Fitting an antibody to a DUF721 domain-containing protein

A surface that mixes charged and oily side chains poses a double problem. A binder must cover the hydrocarbon without stranding a charge or bringing like charges together. The largely helical site on this DUF721 domain-containing protein from Thermotogales is such a surface, with lysines and arginines lying beside isoleucines, aromatic rings and a few acids. Nothing here is measured, since structures and binding effects alike are computed predictions.

Target sequence: MLTLKNAIKELSRTNSFFQKVYFLSILSEKSQEIFGQIIAKHIKFIEYKEGTLSIECDDCIWASEIRKMSRQIKKRIYNIVQIKVDKIIVSC

Starting antibody Fv: VH: QVQLQQPGAELVKPGASVKMSCKASGYTFIDSSMTWVKQRPGQGLEWIGDIISDDGNTNYNEKFKSKATLTVDTSSSTAYMQLRSLTSEDSAVYYCARIDFNLDNLDSLSFYWGQGTSVTVSS VL: DIVLTQSPVSLAVSLGQRATISCRASESVDAHGFKRLYWYQQKPGQAPKLLIYRASNLQSGIPARFSGSGSRTDFTLTIHPVEADDVATYYCQQDLPEGSTFGGGTKLEIK

Computed backbone of the complex, before any changes:
Amino acid sequence: MLTLKNAIKELSRTNSFFQKVYFLSILSEKSQEIFGQIIAKHIKFIEYKEGTLSIECDDCIWASEIRKMSRQIKKRIYNIVQIKVDKIIVSC
Amino acid sequence: QVQLQQPGAELVKPGASVKMSCKASGYTFIDSSMTWVKQRPGQGLEWIGDIISDDGNTNYNEKFKSKATLTVDTSSSTAYMQLRSLTSEDSAVYYCARIDFNLDNLDSLSFYWGQGTSVTVSS
Amino acid sequence: DIVLTQSPVSLAVSLGQRATISCRASESVDAHGFKRLYWYQQKPGQAPKLLIYRASNLQSGIPARFSGSGSRTDFTLTIHPVEADDVATYYCQQDLPEGSTFGGGTKLEIK
């Protein structure tokens, strides 16, 4: 029997809601690999839509750090989880 | 290995503008940001602002918002600062500086300062 | 803007003794333990040189006799033992998203 995760992965190829669910689950699972141990504790992944990733930070200081490193973060996301991110929006 | 090359001196007239460069080498310019700092002779350091090389987003000290404009040219790995409406108060050394963070260890930091551009506003 | 107040404005310390420089911020520069405070050394005619980043982390190539401590609004740079090469002006800097500011500087001399 295929896992629920595999079913969501297949639905994500043609449905934006399931793409959001699948991508956010993968990003959350790998957040420490992507951001490191310290930064990962202070962020939440809120939304993914059409290459735009939305991240919420628990403090504006972390939002500033992520904004400064956004190009590096996009590269790491692609290399680690093969999710293409064209734009990162960061809120606090 | 990392170098931030700034012109050594600029002599300018009151009321004019000057645009100074900071040419970066030895690192991936677009992955980083650039900070600009002012130091008047015999005085302390003042932060002017910073710019993200990727998208050109800037953050300015309120004191300098009407005085300075920060830009980047990623094709030449060069950051620029333009100062307008120059007065004798603008006579100073202007530094560019960069700081890189290691995403896997925030206790690791790369930084480097340029040697500064000395701006003299003739009065 | 966050004001950084350094004290003392100047100090004279005997060789081999301890120099202590204070930096007090008007608001917290701490993001859940992540302290955005830096210490620089500047000698006349030279660019500032980073000594300490994030309050307590010694920059590569800086002697272990330099150390930093503190949190939130109260930070300290310590030089022990003081050597002749340490004659300089020292600045603290905060780097928050609202904008960065520097302290007014502290001049260290050998007495």
């Amino acid at each position: 029997m295929l896992t629920l995760k595999n079913a969501i992965k297949e639905l994500s190829r043609t449905n934006s809601f399931f793409q959001k669910v699948y991508f956010l689950s993968i990003l959350s699972e790998k957040s420490q690999e992507i951001f490191g141990q310290i930064i990962a504790k202070h962020i939440k992944f809120i939304e993914y839509k059409e290459g735009t990733l939305s991240i919420e930070c628990d403090d504006c200081i972390w939002a500033s750090e992520i904004r400064k490193m956004s190009r590096q973060i996009k590269k790491r996301i692609y290399n680690i989880v093969q999710i293409k991110v064209d734009k990162i929006i960061v809120s606090c | 290995q990392v170098q931030l090359q700034q012109p050594g001196a600029e002599l300018v007239k009151p009321g004019a503008s000057v645009k100074m460069s900071c040419k970066a080498s030895g690192y991936t310019f677009i992955d980083s940001s650039m900070t600009w700092v002012k130091q008047r002779p015999g005085q302390g350091l003042e932060w002017i602002g910073d710019i993200i090389s990727d998208d050109g987003n800037t953050n300015y000290n309120e004191k300098f918002k009407s005085k300075a404009t920060l830009t980047v040219d990623t094709s030449s790995s060069t950051a620029y600062m333009q100062l307008r409406s120059l007065t004798s108060e603008d006579s100073a050394v202007y530094y560019c500086a960069r700081i890189d963070f290691n995403l896997d260890n925030l206790d690791s930091l790369s930084f480097y300062w340029g040697q500064g551009t000395s701006v003299t506003v003739s009065s | 803007d966050i004001v950084l107040t350094q004290s003392p404005v100047s100090l004279a310390v005997s060789l081999g003794q301890r120099a202590t420089i204070s930096c007090r911020a008007s608001e917290s520069v701490d993001a859940h333990g992540f302290k955005r405070l830096y210490w620089y050394q500047q000698k006349p005619g030279q660019a500032p040189k980073l000594l300490i980043y994030r309050a307590s982390n010694l920059q590569s190539g800086i002697p272990a006799r330099f150390s930093g401590s503190g949190s939130r609004t109260d930070f300290t740079l310590t030089i022990h033992p003081v050597e002749a090469d340490d004659v300089a002006t020292y600045y603290c800097q905060q780097d928050l998203p609202e904008g960065s500011t520097f302290g007014g500087g502290t001049k260290l001399e050998i007495k």

Numbering runs sequentially along each chain. Antibody residues are marked heavy or light, and unmarked residues belong to the target. Each mutant is built on and compared with the incumbent, the best design so far.

The mutant with F to L at light position 34 and R to L at light position 36 shows improved predicted binding and becomes the incumbent. Both positions lie in CDR-L1. Light L34 rests against W62 and E65, as the phenylalanine did. Light R36 formed a salt bridge with E65 but sat close to the positive K68, whereas the leucine simply lies against E65. Relief of that repulsion may outweigh the lost bridge.

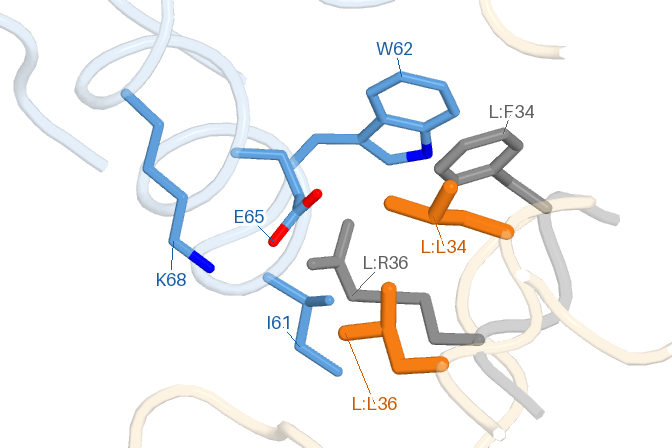
Light F34 to L and R36 to L beside I61, W62, E65 and K68, with old side chains gray, new ones orange and target residues blue. In every panel, a dashed line is a polar contact in that particular model; only those that persist from model to model count as bonds in the text.

When introduced together, F to D at heavy position 29, S to V at heavy position 33 and H to G at light position 32 improve predicted binding, and all are kept. Two CDR-H1 positions with no steady contact now engage the target: heavy D29 pairs with R71, and heavy V33 lies against K68, whose hydrocarbon stem suits a small nonpolar partner. Light G32 gives up the histidine's packing on H42 and D59 but hydrogen bonds to D59 and W62 through its backbone.

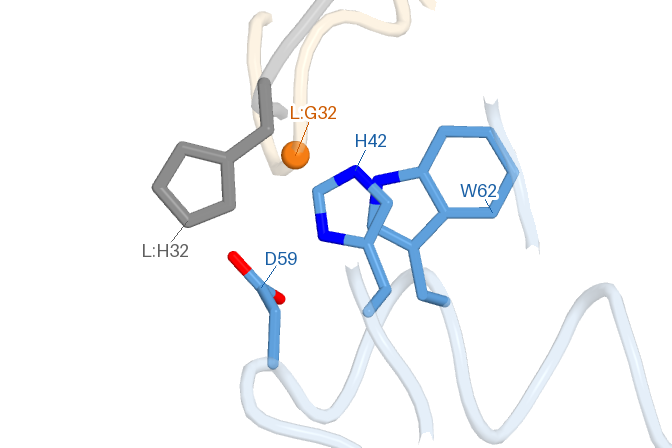
Light H32 to G beside H42, D59 and W62.

Carrying D to L at heavy position 29, F to Y at heavy position 101, D to A at heavy position 104 and L to F at light position 36, the binder is predicted to bind worse than the incumbent. The new rings add packing, heavy Y101 on Q72 and light F36 on I61 and E65. However, heavy positions 29 and 104 lose their salt bridges to R71 and R76, which may cost more, even though heavy D31 now pairs with R71 and K75.

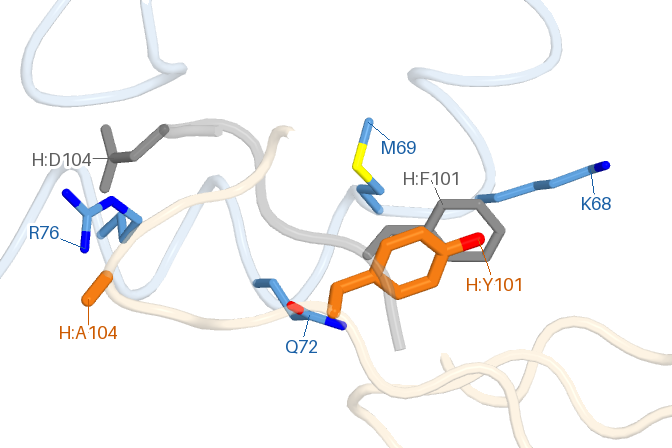
Heavy F101 to Y and D104 to A, superposed near K68, M69, Q72 and R76.

The mutant with A to I at light position 31 and L to R at light position 34 shows essentially unchanged predicted binding, so the incumbent stays. Light I31 reaches only I61, as alanine did. Light R34 still touches W62 and adds a salt bridge to E65, while light G32 loses its hydrogen bond to W62. A new ion pair need not bring a net gain.

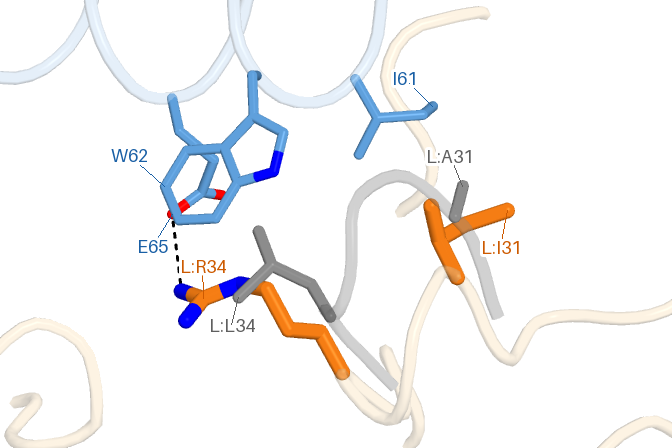
Light L34 to R and A31 to I beside I61, W62 and E65.

Introduced as a pair, D to I at heavy position 29 and R to D at light position 54 greatly impair predicted binding. The mutant has no reliable pose, so only the old contacts offer clues. Heavy D29 paired with R71, and light R54, in CDR-L2, paired with E65. An aspartate facing that glutamate would plausibly turn attraction into repulsion.

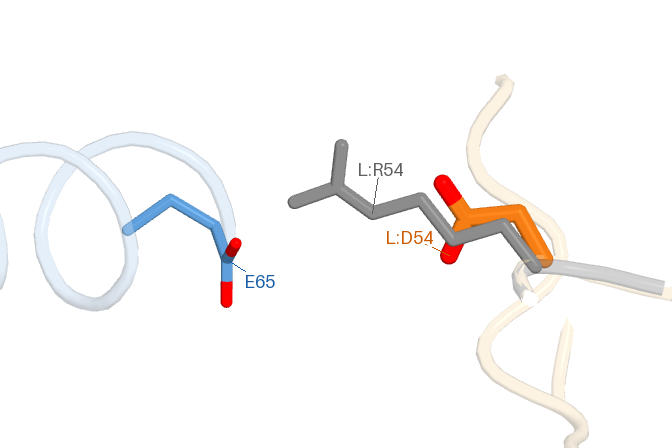
Light R54 to D near E65, placed on the incumbent's pose.

With the heavy-chain substitutions V to I at position 33, D to K at position 54, L to S at position 103 and D to S at position 104, the binder is expected to bind far worse than the incumbent. Heavy I33 still meets K68. Heavy K54, in CDR-H2, loses the aspartate's bridges to R71 and K74, as might be expected of a cation among cations. In CDR-H3, heavy S103 gives up the leucine's packing on M69 and I73, and heavy S104 has no charge to pair with R76.

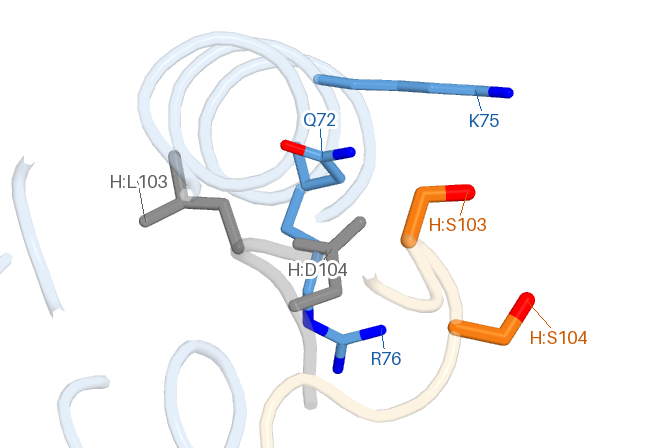
Heavy L103 to S and D104 to S, superposed near Q72, K75 and R76.

The mutant with N to D at heavy position 102 and D to E at heavy position 104 shows improved predicted binding and becomes the incumbent. The local contacts do not explain this: heavy D102 has no steady partner, and heavy E104 makes a backbone hydrogen bond to R76 in place of the salt bridge. Added negative charge near a basic helix may help, as may the new packing of heavy I30 on Q72 and K75.

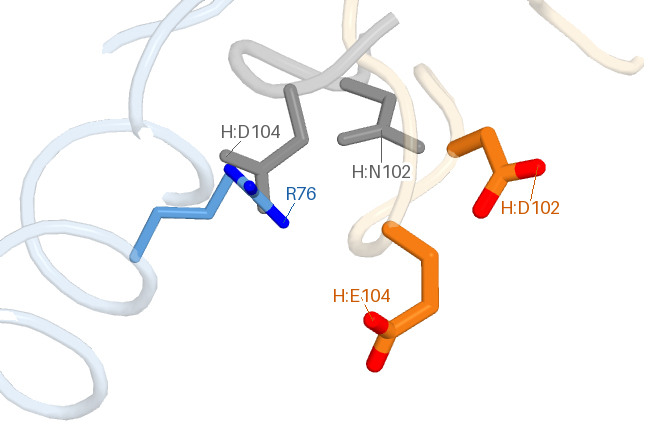
Heavy D104 to E and N102 to D, superposed near R76.

When combined, S to E at heavy position 32, D to P at heavy position 54, A to L at light position 31 and R to T at light position 54 sharply reduce predicted binding. No dependable pose emerges. Heavy S32 only grazed the target and light A31 touched I61, but heavy D54 and light R54 held salt bridges to K74 and E65. Loss of these bridges, or proline's constraint on the loop, could be responsible.

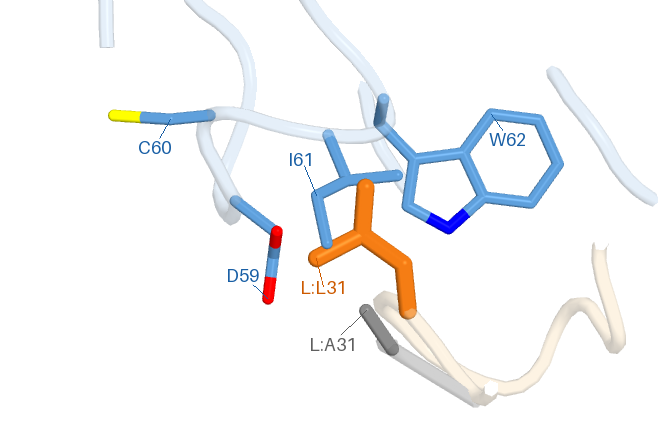
Light A31 to L near D59, C60, I61 and W62, placed on the incumbent's pose.

Carrying F to L at heavy position 101, L to F at heavy position 103 and L to Y at light position 96, the binder is predicted to bind far worse than the incumbent. Heavy L101 keeps K68 and M69 but no longer packs on Q72, and light Y96, in CDR-L3, touches only I61 as before. Heavy F103 spreads onto I34, F35, I39, M69 and I73, while heavy I30 leaves Q72 and K75. The ring may gain its contacts by shifting the rest of the interface.

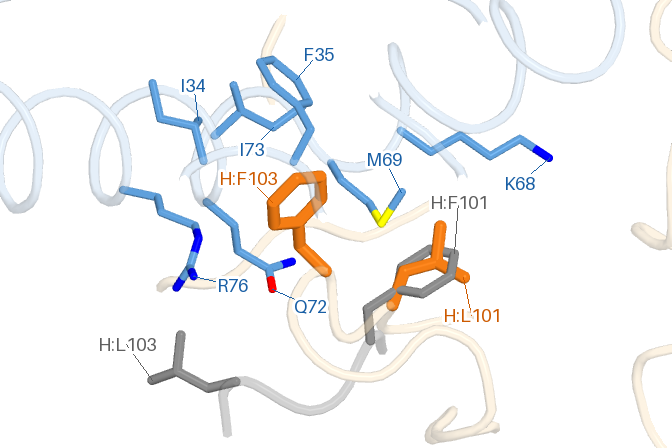
Heavy L103 to F and F101 to L, superposed near I34, F35, K68, M69, Q72, I73 and R76.

The mutant with L to V at heavy position 106 and G to W at light position 32 shows greatly reduced predicted binding. Heavy L106 lay against F35, Q72 and R76, whereas the shorter valine merely brushes I39 and M69. Light W32 covers H42, D58, D59 and W62 but loses the backbone hydrogen bond to W62. Lost reach in one loop or added bulk in the other could account for the decline.

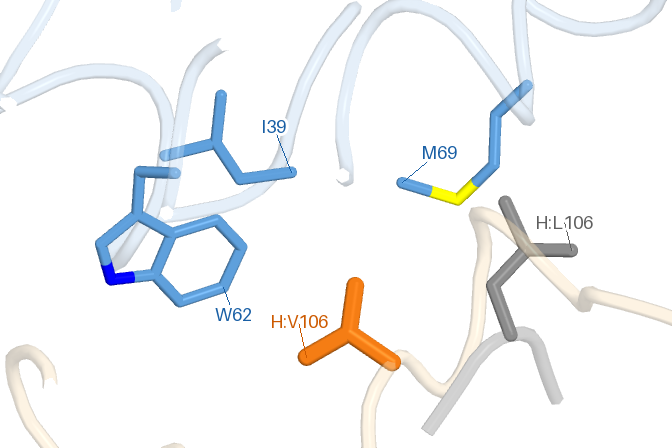
Heavy L106 to V, superposed near I39, W62 and M69.

When introduced into this binder, N to E at heavy position 105 and G to P at light position 32 impair predicted binding. Heavy N105 only grazed R76, and the glutamate finds no steady partner. Light P32 retains the backbone hydrogen bond to W62. These contacts explain little, although proline may deny the loop a shape that glycine allows.

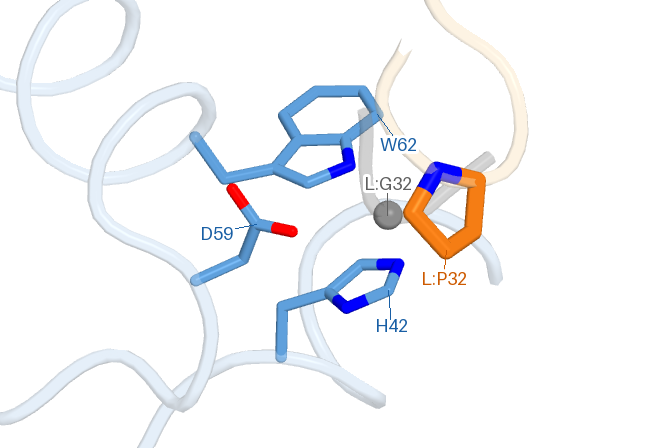
Light G32 to P beside H42, D59 and W62.

With L to F at heavy position 103, D to V at heavy position 107 and L to F at light position 96, the binder is expected to bind far worse than the incumbent. Heavy F103 again reaches the hydrophobic residues around F35, and heavy I30 again leaves K75. Heavy V107 loses the aspartate's contact with I38, and light F96 finds nothing beyond I61. Both mutants with heavy F103 also have a ring at light position 96, so the two effects cannot be separated.

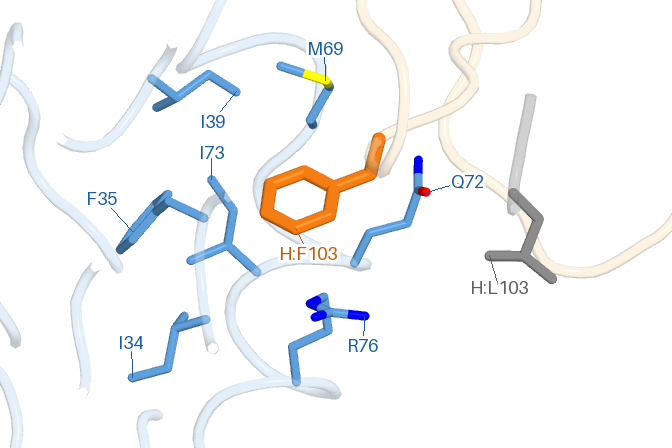
Heavy L103 to F, superposed near I34, F35, I39, M69, Q72, I73 and R76.

The mutant with F to V at heavy position 101 and L to Q at heavy position 103 shows much weaker predicted binding. Heavy V101 packs only on M69, where the ring also covered K68 and Q72. The polar heavy Q103 scarcely meets Q72 and K75, on which leucine rested. Thinner nonpolar packing along this helix is a likely cause.

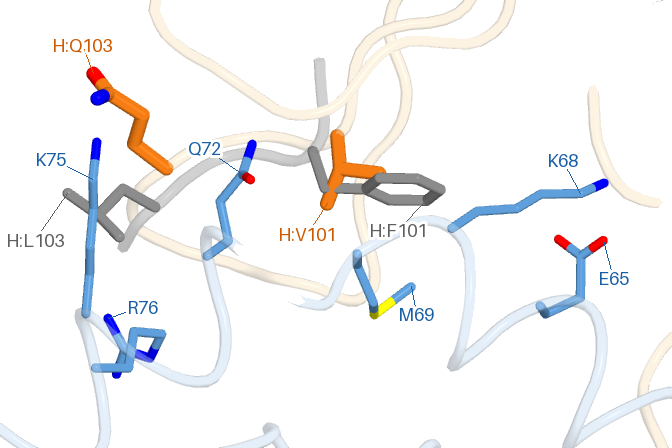
Heavy F101 to V and L103 to Q beside E65, K68, M69, Q72, K75 and R76.

Introduced together in the heavy chain, D to L at position 29, D to A at position 54, L to P at position 106 and D to T at position 107 reduce predicted binding. Heavy L29 has no steady contact, and heavy A54 keeps R71 but loses the bridge to K74. Heavy P106 trades F35, Q72 and R76 for I38 and I39, while heavy T107 only skims I38. Three acids disappear with little new packing in return, which may be costly at so basic a site.

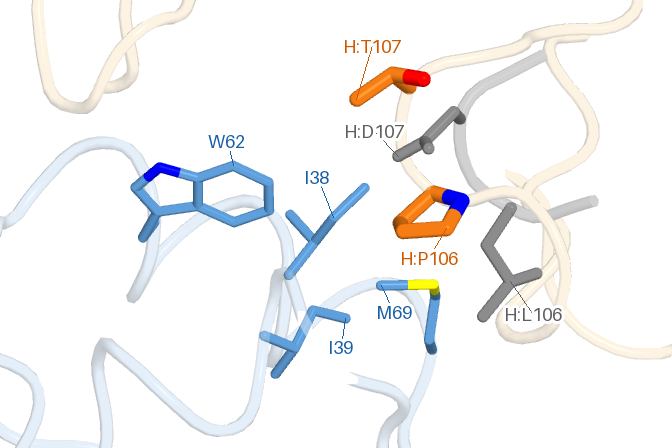
Heavy L106 to P and D107 to T, superposed near I38, I39, W62 and M69.

Carrying the heavy-chain substitutions I to L at position 30, D to Y at position 54, F to H at position 101 and D to L at position 107, the binder is predicted to bind better than the incumbent and replaces it. Heavy L107 covers I38, I39 and W62, an oily patch better suited to leucine than to aspartate. Heavy H101 keeps a ring against K68 and M69 and adds a hydrogen bond to E65. Heavy Y54 lies on R71 without the bridge to K74, and heavy L30 retains Q72 and K75. The credit belongs to the set as a whole.

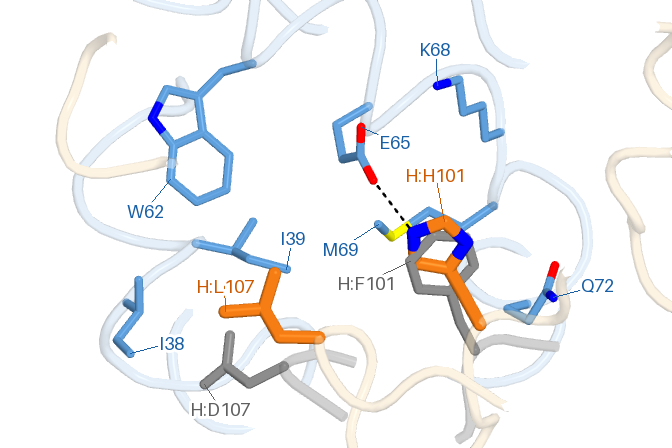
Heavy F101 to H and D107 to L beside I38, I39, W62, E65, K68, M69 and Q72.

The mutant with H to Y at heavy position 101 and L to P at heavy position 106 shows about the same predicted binding, and the incumbent stays. Heavy Y101 preserves the ring's packing and hydrogen bonds to K68 instead of E65. Heavy P106 leaves F35, M69, Q72 and R76 but sits on I38, I39 and W62. Each seems to offer a comparable alternative, though opposing effects could cancel.

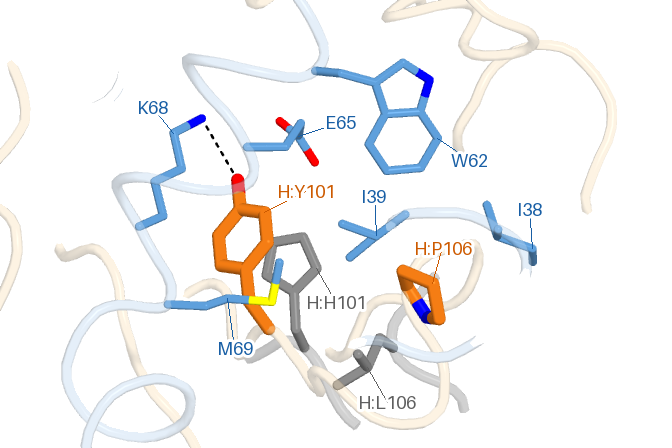
Heavy L106 to P and H101 to Y, superposed near I38, I39, W62, E65, K68 and M69.

When introduced into this binder, Y to L at heavy position 54 and G to Q at light position 32 impair predicted binding. Light Q32 gains packing on H42 and D59 and a hydrogen bond to D59, but heavy L54 makes only glancing contact with R71. An aromatic face can accommodate arginine's flat, charged group better than leucine can, which may explain the loss.

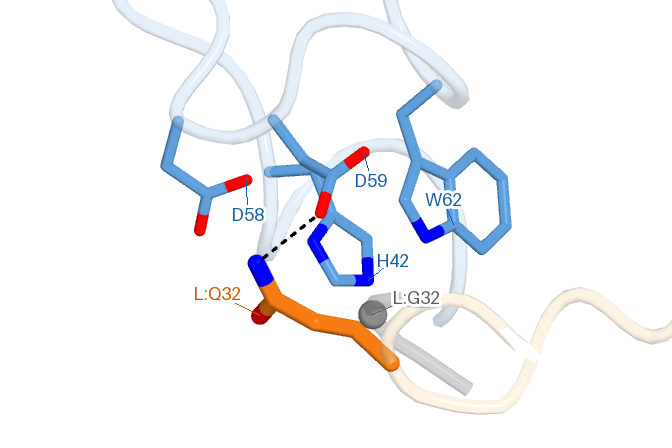
Light G32 to Q beside H42, D58, D59 and W62.

The best design is therefore the incumbent that introduced heavy L30, Y54, H101 and L107. It also inherits heavy D29, V33, D102 and E104 and light G32, L34 and L36. Its modelled interface is confident, and it is predicted to bind far better than the starting antibody.

Final sequence: VH: QVQLQQPGAELVKPGASVKMSCKASGYTDLDSVMTWVKQRPGQGLEWIGDIISYDGNTNYNEKFKSKATLTVDTSSSTAYMQLRSLTSEDSAVYYCARIDHDLENLLSLSFYWGQGTSVTVSS VL: DIVLTQSPVSLAVSLGQRATISCRASESVDAGGLKLLYWYQQKPGQAPKLLIYRASNLQSGIPARFSGSGSRTDFTLTIHPVEADDVATYYCQQDLPEGSTFGGGTKLEIK

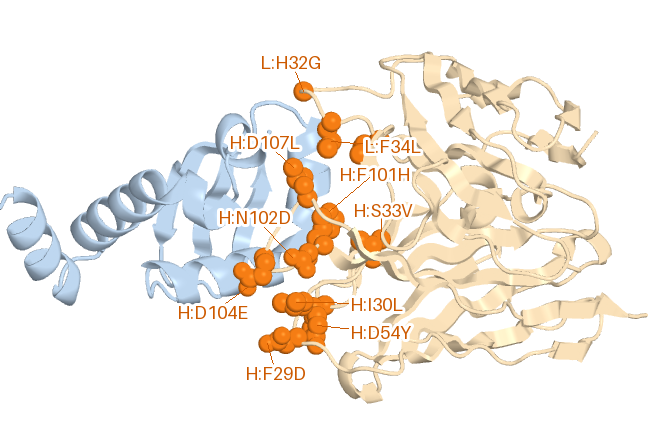
The final complex, with the target pale blue, the binder pale orange and side chains that differ from the start as orange spheres.

What this target wants must be inferred from grouped substitutions. Along the basic helix, the predictions favor acids at heavy positions 29 and 104, which finally pair with K75 and R76, supported by the unvaried heavy D31 beside R71 and light D95 at K68. The neighboring E65 takes the opposite charge from light R54. Between these charges, the predictions favor valine at heavy position 33, leucine at heavy position 103, a ring such as histidine or tyrosine at heavy position 101, and tyrosine or aspartate at heavy position 54.

On the hydrophobic patch of F35, I38, I39 and W62, they favor leucine at heavy positions 106 and 107, with proline a possible alternative at the former. In CDR-L1 they favor glycine at light position 32 and leucine at light positions 34 and 36. They argue against placing like charges together, removing light R54, shrinking heavy position 101 or replacing heavy L103, even with a ring that touches more of the target.